The target was succinate dehydrogenase assembly factor 2, mitochondrial, from Strongyloididae, possibly a single domain of it: MILLNTIKTIGASFSVVSKHNIYHTILKNAVSTDLKTKIIYKETDIQKQRARLYYQSKKRGILENDIIFGDFADEMLKSLSPKQLLEYDKIINGDTNEWDLFYYVTGRKEAPQEISKTSVFPIIKKFVSEKEGMNNCN

The starting binder was a 117-residue nanobody: QVQLQESGGGLVQAGGSLRLSCKASGITVSDYTMTWYRQAPGKERELVALITNSGRILTVDSVKGRFTISRDNVQNTVYLEMNNLKPEDTAVYYCNAQSPDNDDEYWGQGTQVTVSS

Here is the predicted structure of the unmutated complex.
Amino acid sequence: MILLNTIKTIGASFSVVSKHNIYHTILKNAVSTDLKTKIIYKETDIQKQRARLYYQSKKRGILENDIIFGDFADEMLKSLSPKQLLEYDKIINGDTNEWDLFYYVTGRKEAPQEISKTSVFPIIKKFVSEKEGMNNCN
Amino acid sequence: QVQLQESGGGLVQAGGSLRLSCKASGITVSDYTMTWYRQAPGKERELVALITNSGRILTVDSVKGRFTISRDNVQNTVYLEMNNLKPEDTAVYYCNAQSPDNDDEYWGQGTQVTVSS
Repeated sequence: MILLNTIKTIGASFSVVSKHNIYHTILKNAVSTDLKTKIIYKETDIQKQRARLYYQSKKRGILENDIIFGDFADEMLKSLSPKQLLEYDKIINGDTNEWDLFYYVTGRKEAPQEISKTSVFPIIKKFVSEKEGMNNCN
Repeated sequence: QVQLQESGGGLVQAGGSLRLSCKASGITVSDYTMTWYRQAPGKERELVALITNSGRILTVDSVKGRFTISRDNVQNTVYLEMNNLKPEDTAVYYCNAQSPDNDDEYWGQGTQVTVSS
């Protein structure tokens, strides 16, 4: 009785679908606890950074950047490596004003080497270029 | 051991086609962002196309419409289909795997593509 109520409460906190994931996680821990604990801990830190960057990408200082970085975050942020997430964080939250960010990622102005040499910057530029190409093909 | 083995390169005339393959062992390609890079003599390695773990595809403008990246999860292989090849496509093409969850990154040894005019 008490255990069933606890399960319902946990399910209500995460969603009805999530309760199967809780059981699955508990049952899987027997074989690789240290590896899964390390992976889960590192994924949680990365997930917190992704969540913050997702929000910050959609809340820029100019509408053009809300759209560009918001769309990039929607499609790409979950696929960036930890190194690329850190690079992205520094690019969008660094000292570069919003107009220069727009000009860098659209290729209208050459980015400084500290941005252009990052592994994430070419990915942002290619993403933006594909979006512009799709719009222009109409 | 993780290995990425590129194949399918060679000599082709301008306007021709090649299909590059990157067969992976030791990893599952659908867990990684798989990227094709190329490096021409005397130039820095540059991104050509990628397919993310979620299946999103990005292709650089210089090859858009001519090159297509794809993934076969059954064969654990990533492809780069290259059409309408130009002399400026001449380079060594490298397969790369990069994890979104950790610092794991793997490179293949490269396959030469040479496009004669």

The site was largely helical. The nanobody's CDR2 lay against target Met76, Ser79, Ile123 and Phe127, while CDR3 reached target Lys42, Arg50, Ser79 and Ser81. All structures and outcomes described here were computed, not measured. Residues are numbered sequentially along each chain, without an antibody scheme, and each round was compared with the parent sequence, the best design up to that point.

The first round, L58D, replaced a CDR2 leucine that rested on target Met76 and Phe127. It was predicted to be severely damaging, and no reliable binding pose emerged. A carboxylate was probably too costly to strip of water beside these nonpolar side chains.

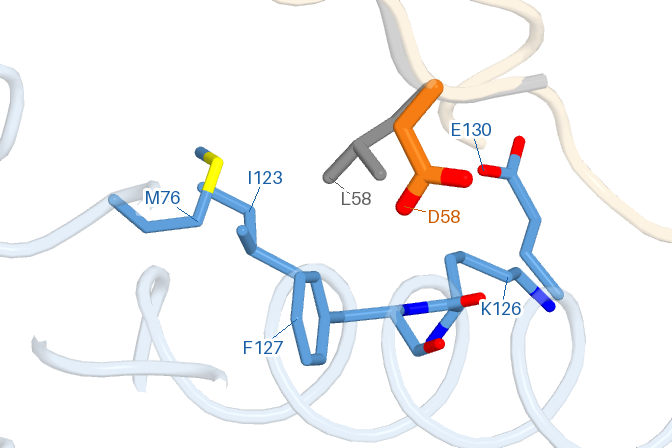
L58D overlaid on the parent pose, with the old side chain gray, the new one orange and target residues, including Met76 and Phe127, blue. In every panel, a dashed line is a polar contact in that particular model; only those that persist from model to model count as bonds in the text.

D101E lengthened a CDR3 aspartate that only grazed target Ile46 and Pro82. The substitution was predicted to be tolerated, with no clear change, and was not kept. Glutamate made the same marginal contacts, suggesting that an extra methylene mattered little here.

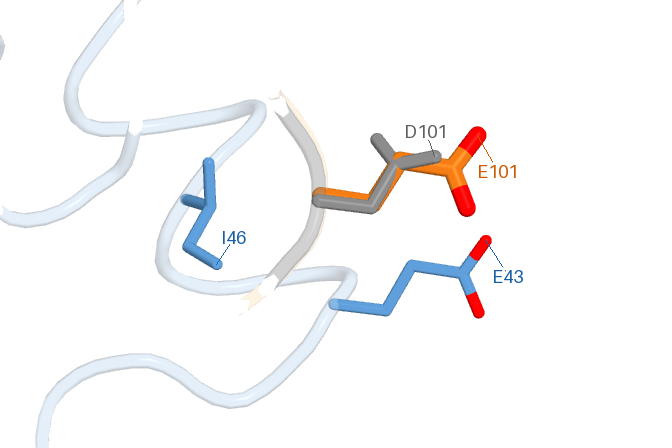
D101E near target Glu43 and Ile46.

L50F put an aromatic ring in place of the CDR2 leucine that lay against target Ile123. The prediction was strongly damaging, with no dependable placement of the binder. The ring may have fitted poorly in a space suited to leucine.

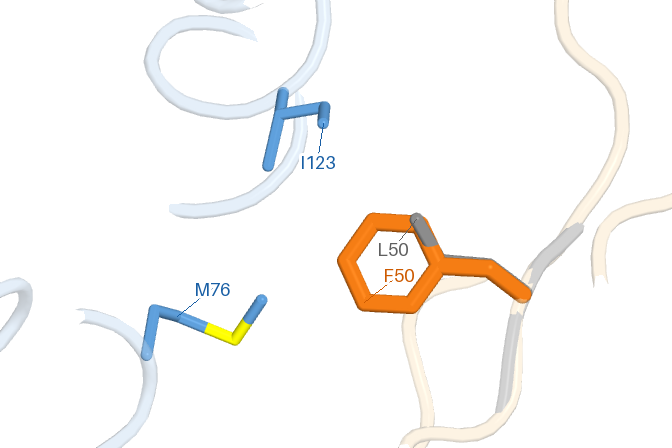
L50F on the parent pose, beside target Met76 and Ile123.

In CDR3, Q98V removed a glutamine that both touched and hydrogen-bonded to target Ser81. This was predicted to be advantageous, and the variant became the parent sequence. Valine kept the packing without the hydrogen bond, so a compact side chain may have been worth more than a bond made by a long, flexible one.

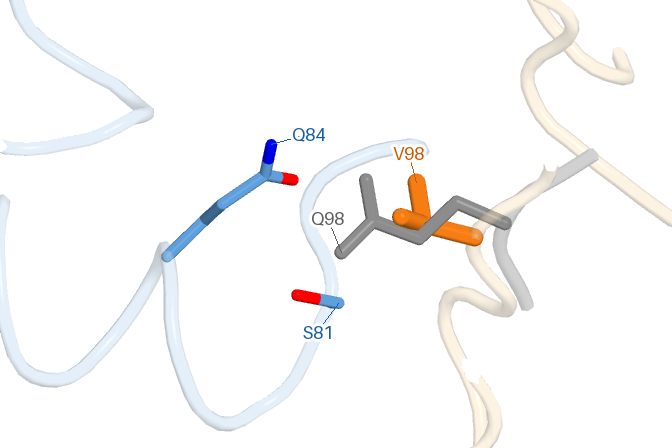
Q98V beside target Ser81 and Gln84.

P100E altered a CDR3 proline that sat against target Ser79 and bonded through its backbone to target Arg50. The substitution was predicted to be highly damaging and gave no trustworthy complex. Proline restricts backbone rotation, and its loss may have loosened the loop.

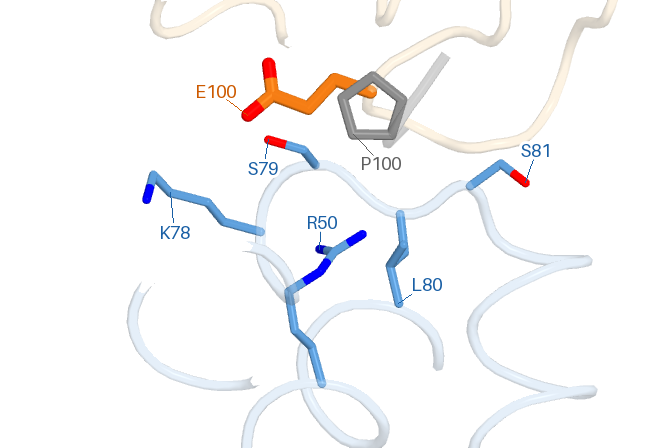
P100E on the parent pose, near target Arg50 and Ser79.

V98T exchanged one methyl of the valine contacting target Ser81 for a hydroxyl. Predicted to be advantageous, it was carried forward. Threonine only brushed target Ser81 and Gln84, so the contacts did not explain the gain, although a small polar group might suit these polar neighbours.

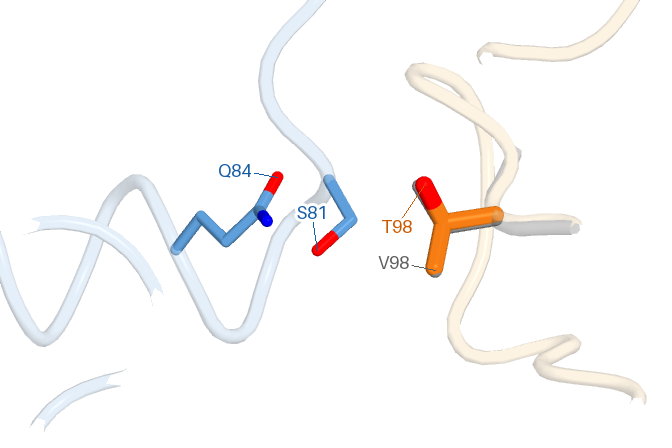
V98T near target Ser81 and Gln84, with the earlier binder overlaid on the new pose.

S54R+N102Y enlarged two peripheral binder residues: Ser54 in CDR2 lightly touched target Ser79, and Asn102 in CDR3 skimmed target Ser81 and Pro82. Together they were predicted to be severely damaging, and the binder could not be placed reliably. Crowding was plausible, but neither substitution could be blamed individually.

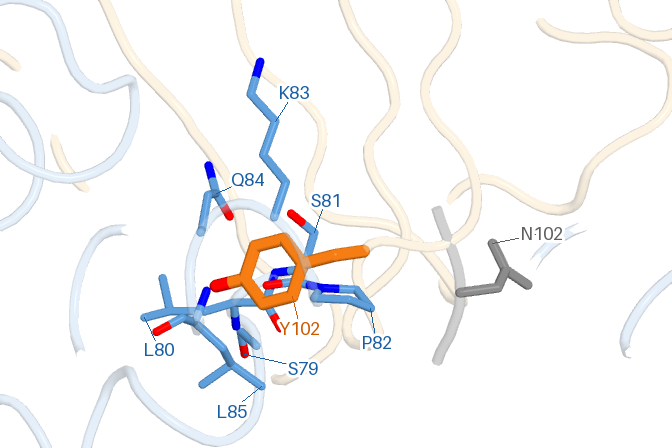
N102Y, from S54R+N102Y, on the parent pose near target Ser81 and Pro82.

L58N introduced a neutral amide where the parent's leucine leaned on target Met76. The modelled effect was strongly damaging, with no convincing pose. Since aspartate had fared similarly, loss of hydrophobic contact was a likelier common cause than charge.

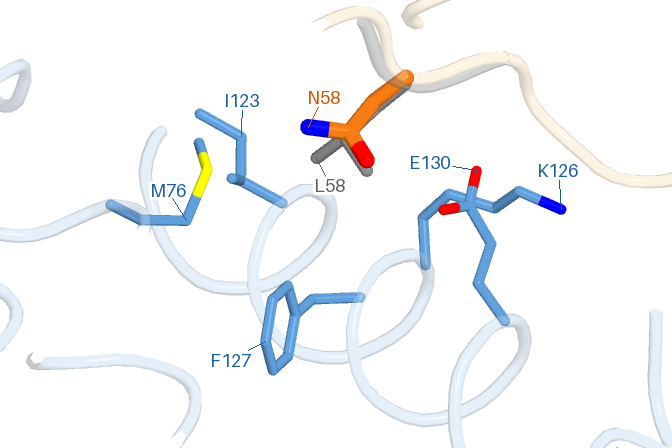
L58N on the parent pose, among target Met76, Ile123 and Phe127.

L50W placed tryptophan at the CDR2 position where leucine met target Ile123. It was predicted to be damaging and was not retained. The indole reached target Met76, Ser79, Leu80 and Ile123, while binder Arg56 gained contact with target Met76, and binder Leu58 with target Ile123 and Lys126. However, binder Asn53 lost its hydrogen bond to target Ser79. Aromatic bulk apparently disturbed the fit of CDR2, though the contacts did not explain why phenylalanine had fared worse than tryptophan.

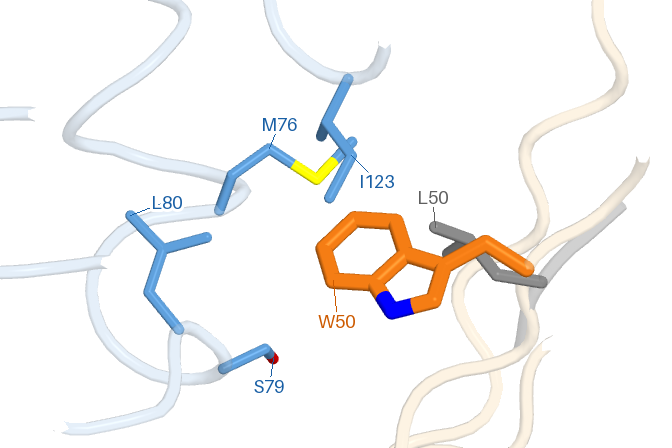
L50W among target Met76, Ser79, Leu80 and Ile123.

N53I+D104G replaced the CDR2 asparagine bonded to target Ser79 and a CDR3 aspartate that scarcely reached target Asn21. The pair was predicted to be highly damaging and left the pose uncertain. Isoleucine cannot form a side-chain hydrogen bond and glycine adds flexibility, so either could have contributed.

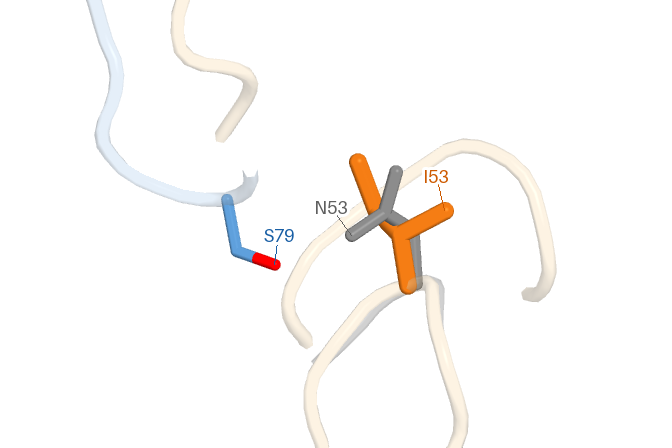
N53I, from N53I+D104G, on the parent pose beside target Ser79.

P100V offered another small nonpolar residue in place of the proline contacting target Arg50 and Ser79. It was predicted to be severely damaging, even though both the backbone hydrogen bond and the packing survived. The contacts thus gave no explanation, which hinted at a role for proline in loop conformation.

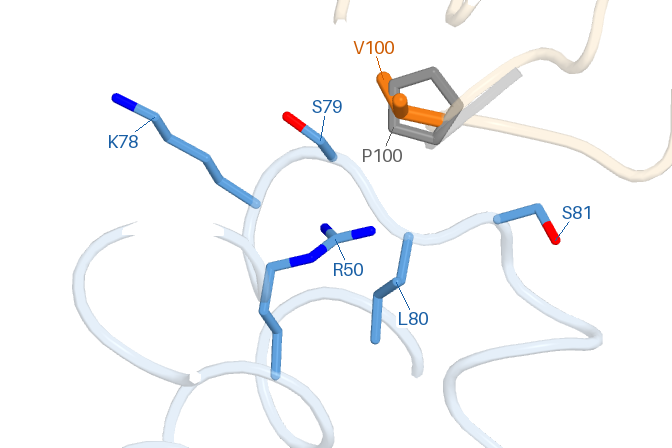
P100V near target Arg50, Lys78 and Ser79.

N53D+T59D added two acids to CDR2. In the parent sequence, Asn53 hydrogen-bonded to target Ser79, and the backbone of Thr59 to target Lys126. The combination was predicted to be strongly advantageous and became the new parent sequence. Asp53 kept the bond to Ser79, whereas Asp59 had no persistent target contact. A carboxylate may have accepted that bond more strongly, or the added negative charge may have complemented the site's basic residues, but the round did not separate the two substitutions.

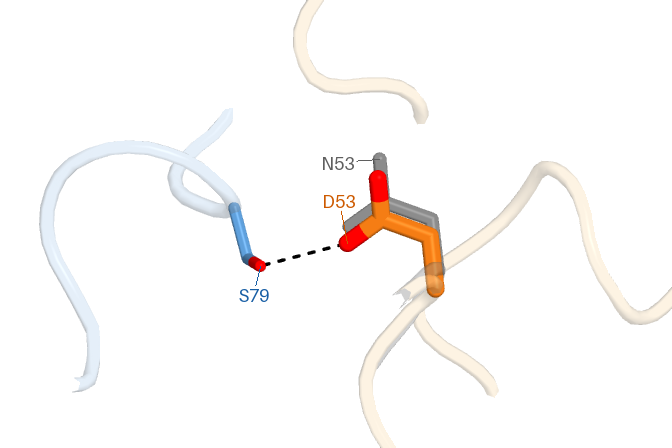
N53D, from N53D+T59D, beside target Ser79.

P100N brought an amide to the position where proline engaged target Arg50 and Ser79. The predicted result was damaging. Asparagine preserved both contacts and added a hydrogen bond to the backbone of target Lys78. Elsewhere, binder Asp101 came near the like charge of target Glu43, and framework Leu47 lost contact with target Lys126. The new bond apparently could not offset these shifts and the loss of proline's restraint.

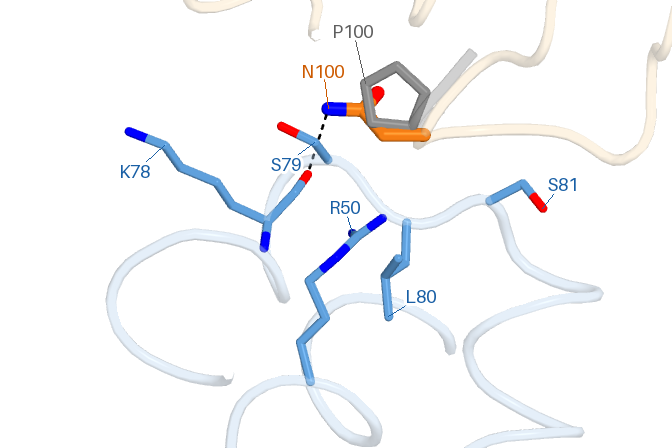
P100N with target Arg50, Lys78 and Ser79.

S99G+P100S changed the same proline together with the preceding serine, which glanced off target Ser81 and Pro82. This round was predicted to be strongly damaging. Local contacts persisted, although binder Asp59 now lay near the similarly charged target Glu130. A more flexible CDR3 was a plausible cause, to which either substitution could have contributed.

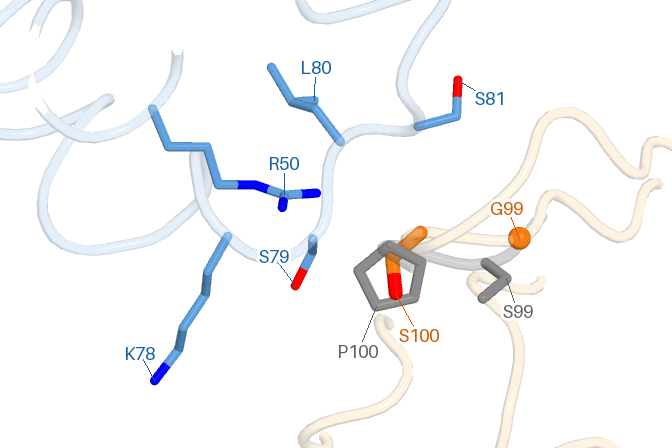
S99G+P100S near target Arg50, Ser79 and Ser81.

D59S removed a CDR2 charge that had no stable partner on the target. It was predicted to be damaging, so aspartate stayed. Serine made only faint contact with target Glu130, which did not account for the loss. Aspartate may have acted through longer-range electrostatics or the binder's own conformation.

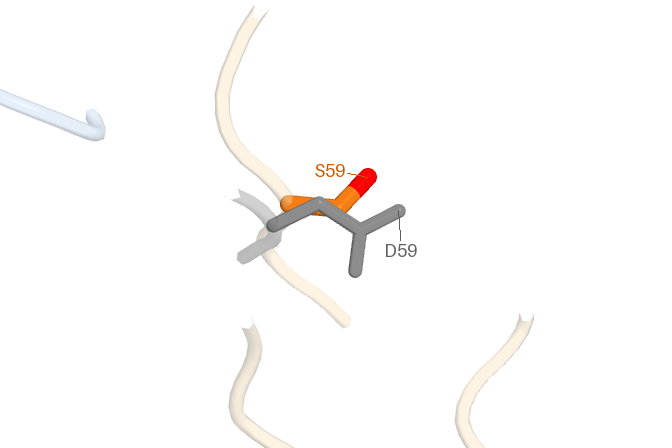
D59S, with no target residue close enough to be drawn.

L58G+P100G stripped away the leucine lying on target Met76 and Phe127 and the proline adjoining target Arg50 and Ser79. The pair was predicted to be severely damaging, and no credible complex formed in the model. Lost packing and greater backbone freedom were likely reasons, though their shares were unknown.

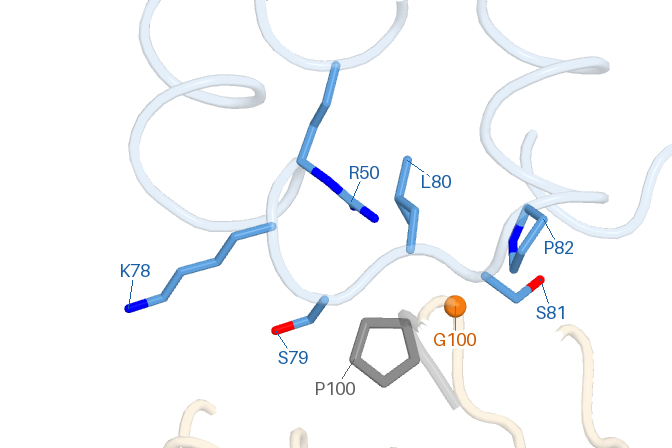
P100G, from L58G+P100G, on the parent pose near target Arg50 and Ser79.

P100Y set a large aromatic side chain where proline met target Arg50 and Ser79. The prediction was highly damaging, with no well-defined pose. Tyrosine presumably sacrificed the ring's backbone constraint and may also have crowded the site.

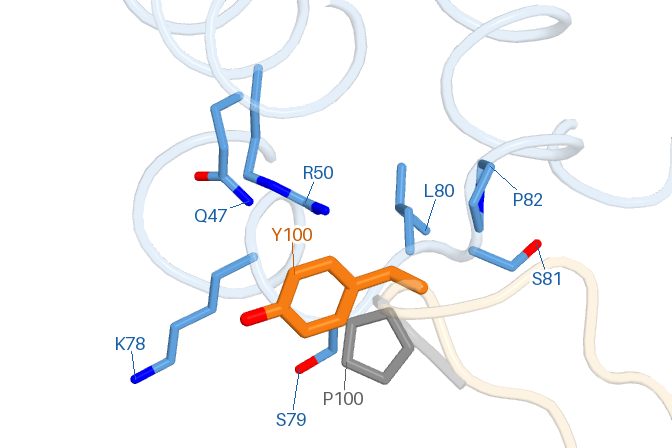
P100Y on the parent pose, near target Gln47, Arg50 and Ser79.

The best design carried N53D+T59D+Q98T and was predicted to be far better than the starting nanobody: QVQLQESGGGLVQAGGSLRLSCKASGITVSDYTMTWYRQAPGKERELVALITDSGRILDVDSVKGRFTISRDNVQNTVYLEMNNLKPEDTAVYYCNATSPDNDDEYWGQGTQVTVSS

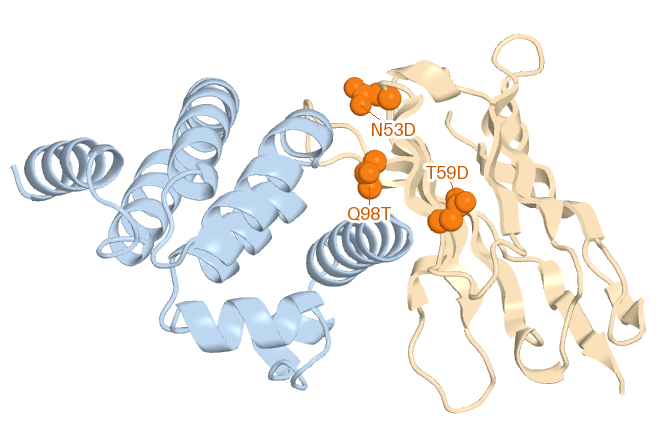
The final complex, with the target pale blue, the binder pale orange and the side chains of N53D+T59D+Q98T as orange spheres.

In this confidently modelled interface, the predictions favored aliphatic packing flanked by polar contacts. Binder Leu58 covered target Met76 and Phe127, Leu50 met target Ile123, Leu47 lay on target Pro122, Ile123 and Lys126, and Thr52 touched target Met76 and Ser79. Salt bridges joined binder Arg56 to target Glu75 and Glu130, binder Asp61 to target Lys126, and binder Asp103 to target Lys42. Of these binder positions, only 50 and 58 were varied, and both preferred leucine.

The predictions also favored proline at binder position 100 beside target Arg50 and Ser79, a compact threonine at 98, and aspartates together at 53 and 59, the former hydrogen-bonded to target Ser79. They disfavored polar residues at 58, aromatic rings at 50 and every replacement tried for Pro100, even when the new residue preserved or added contacts.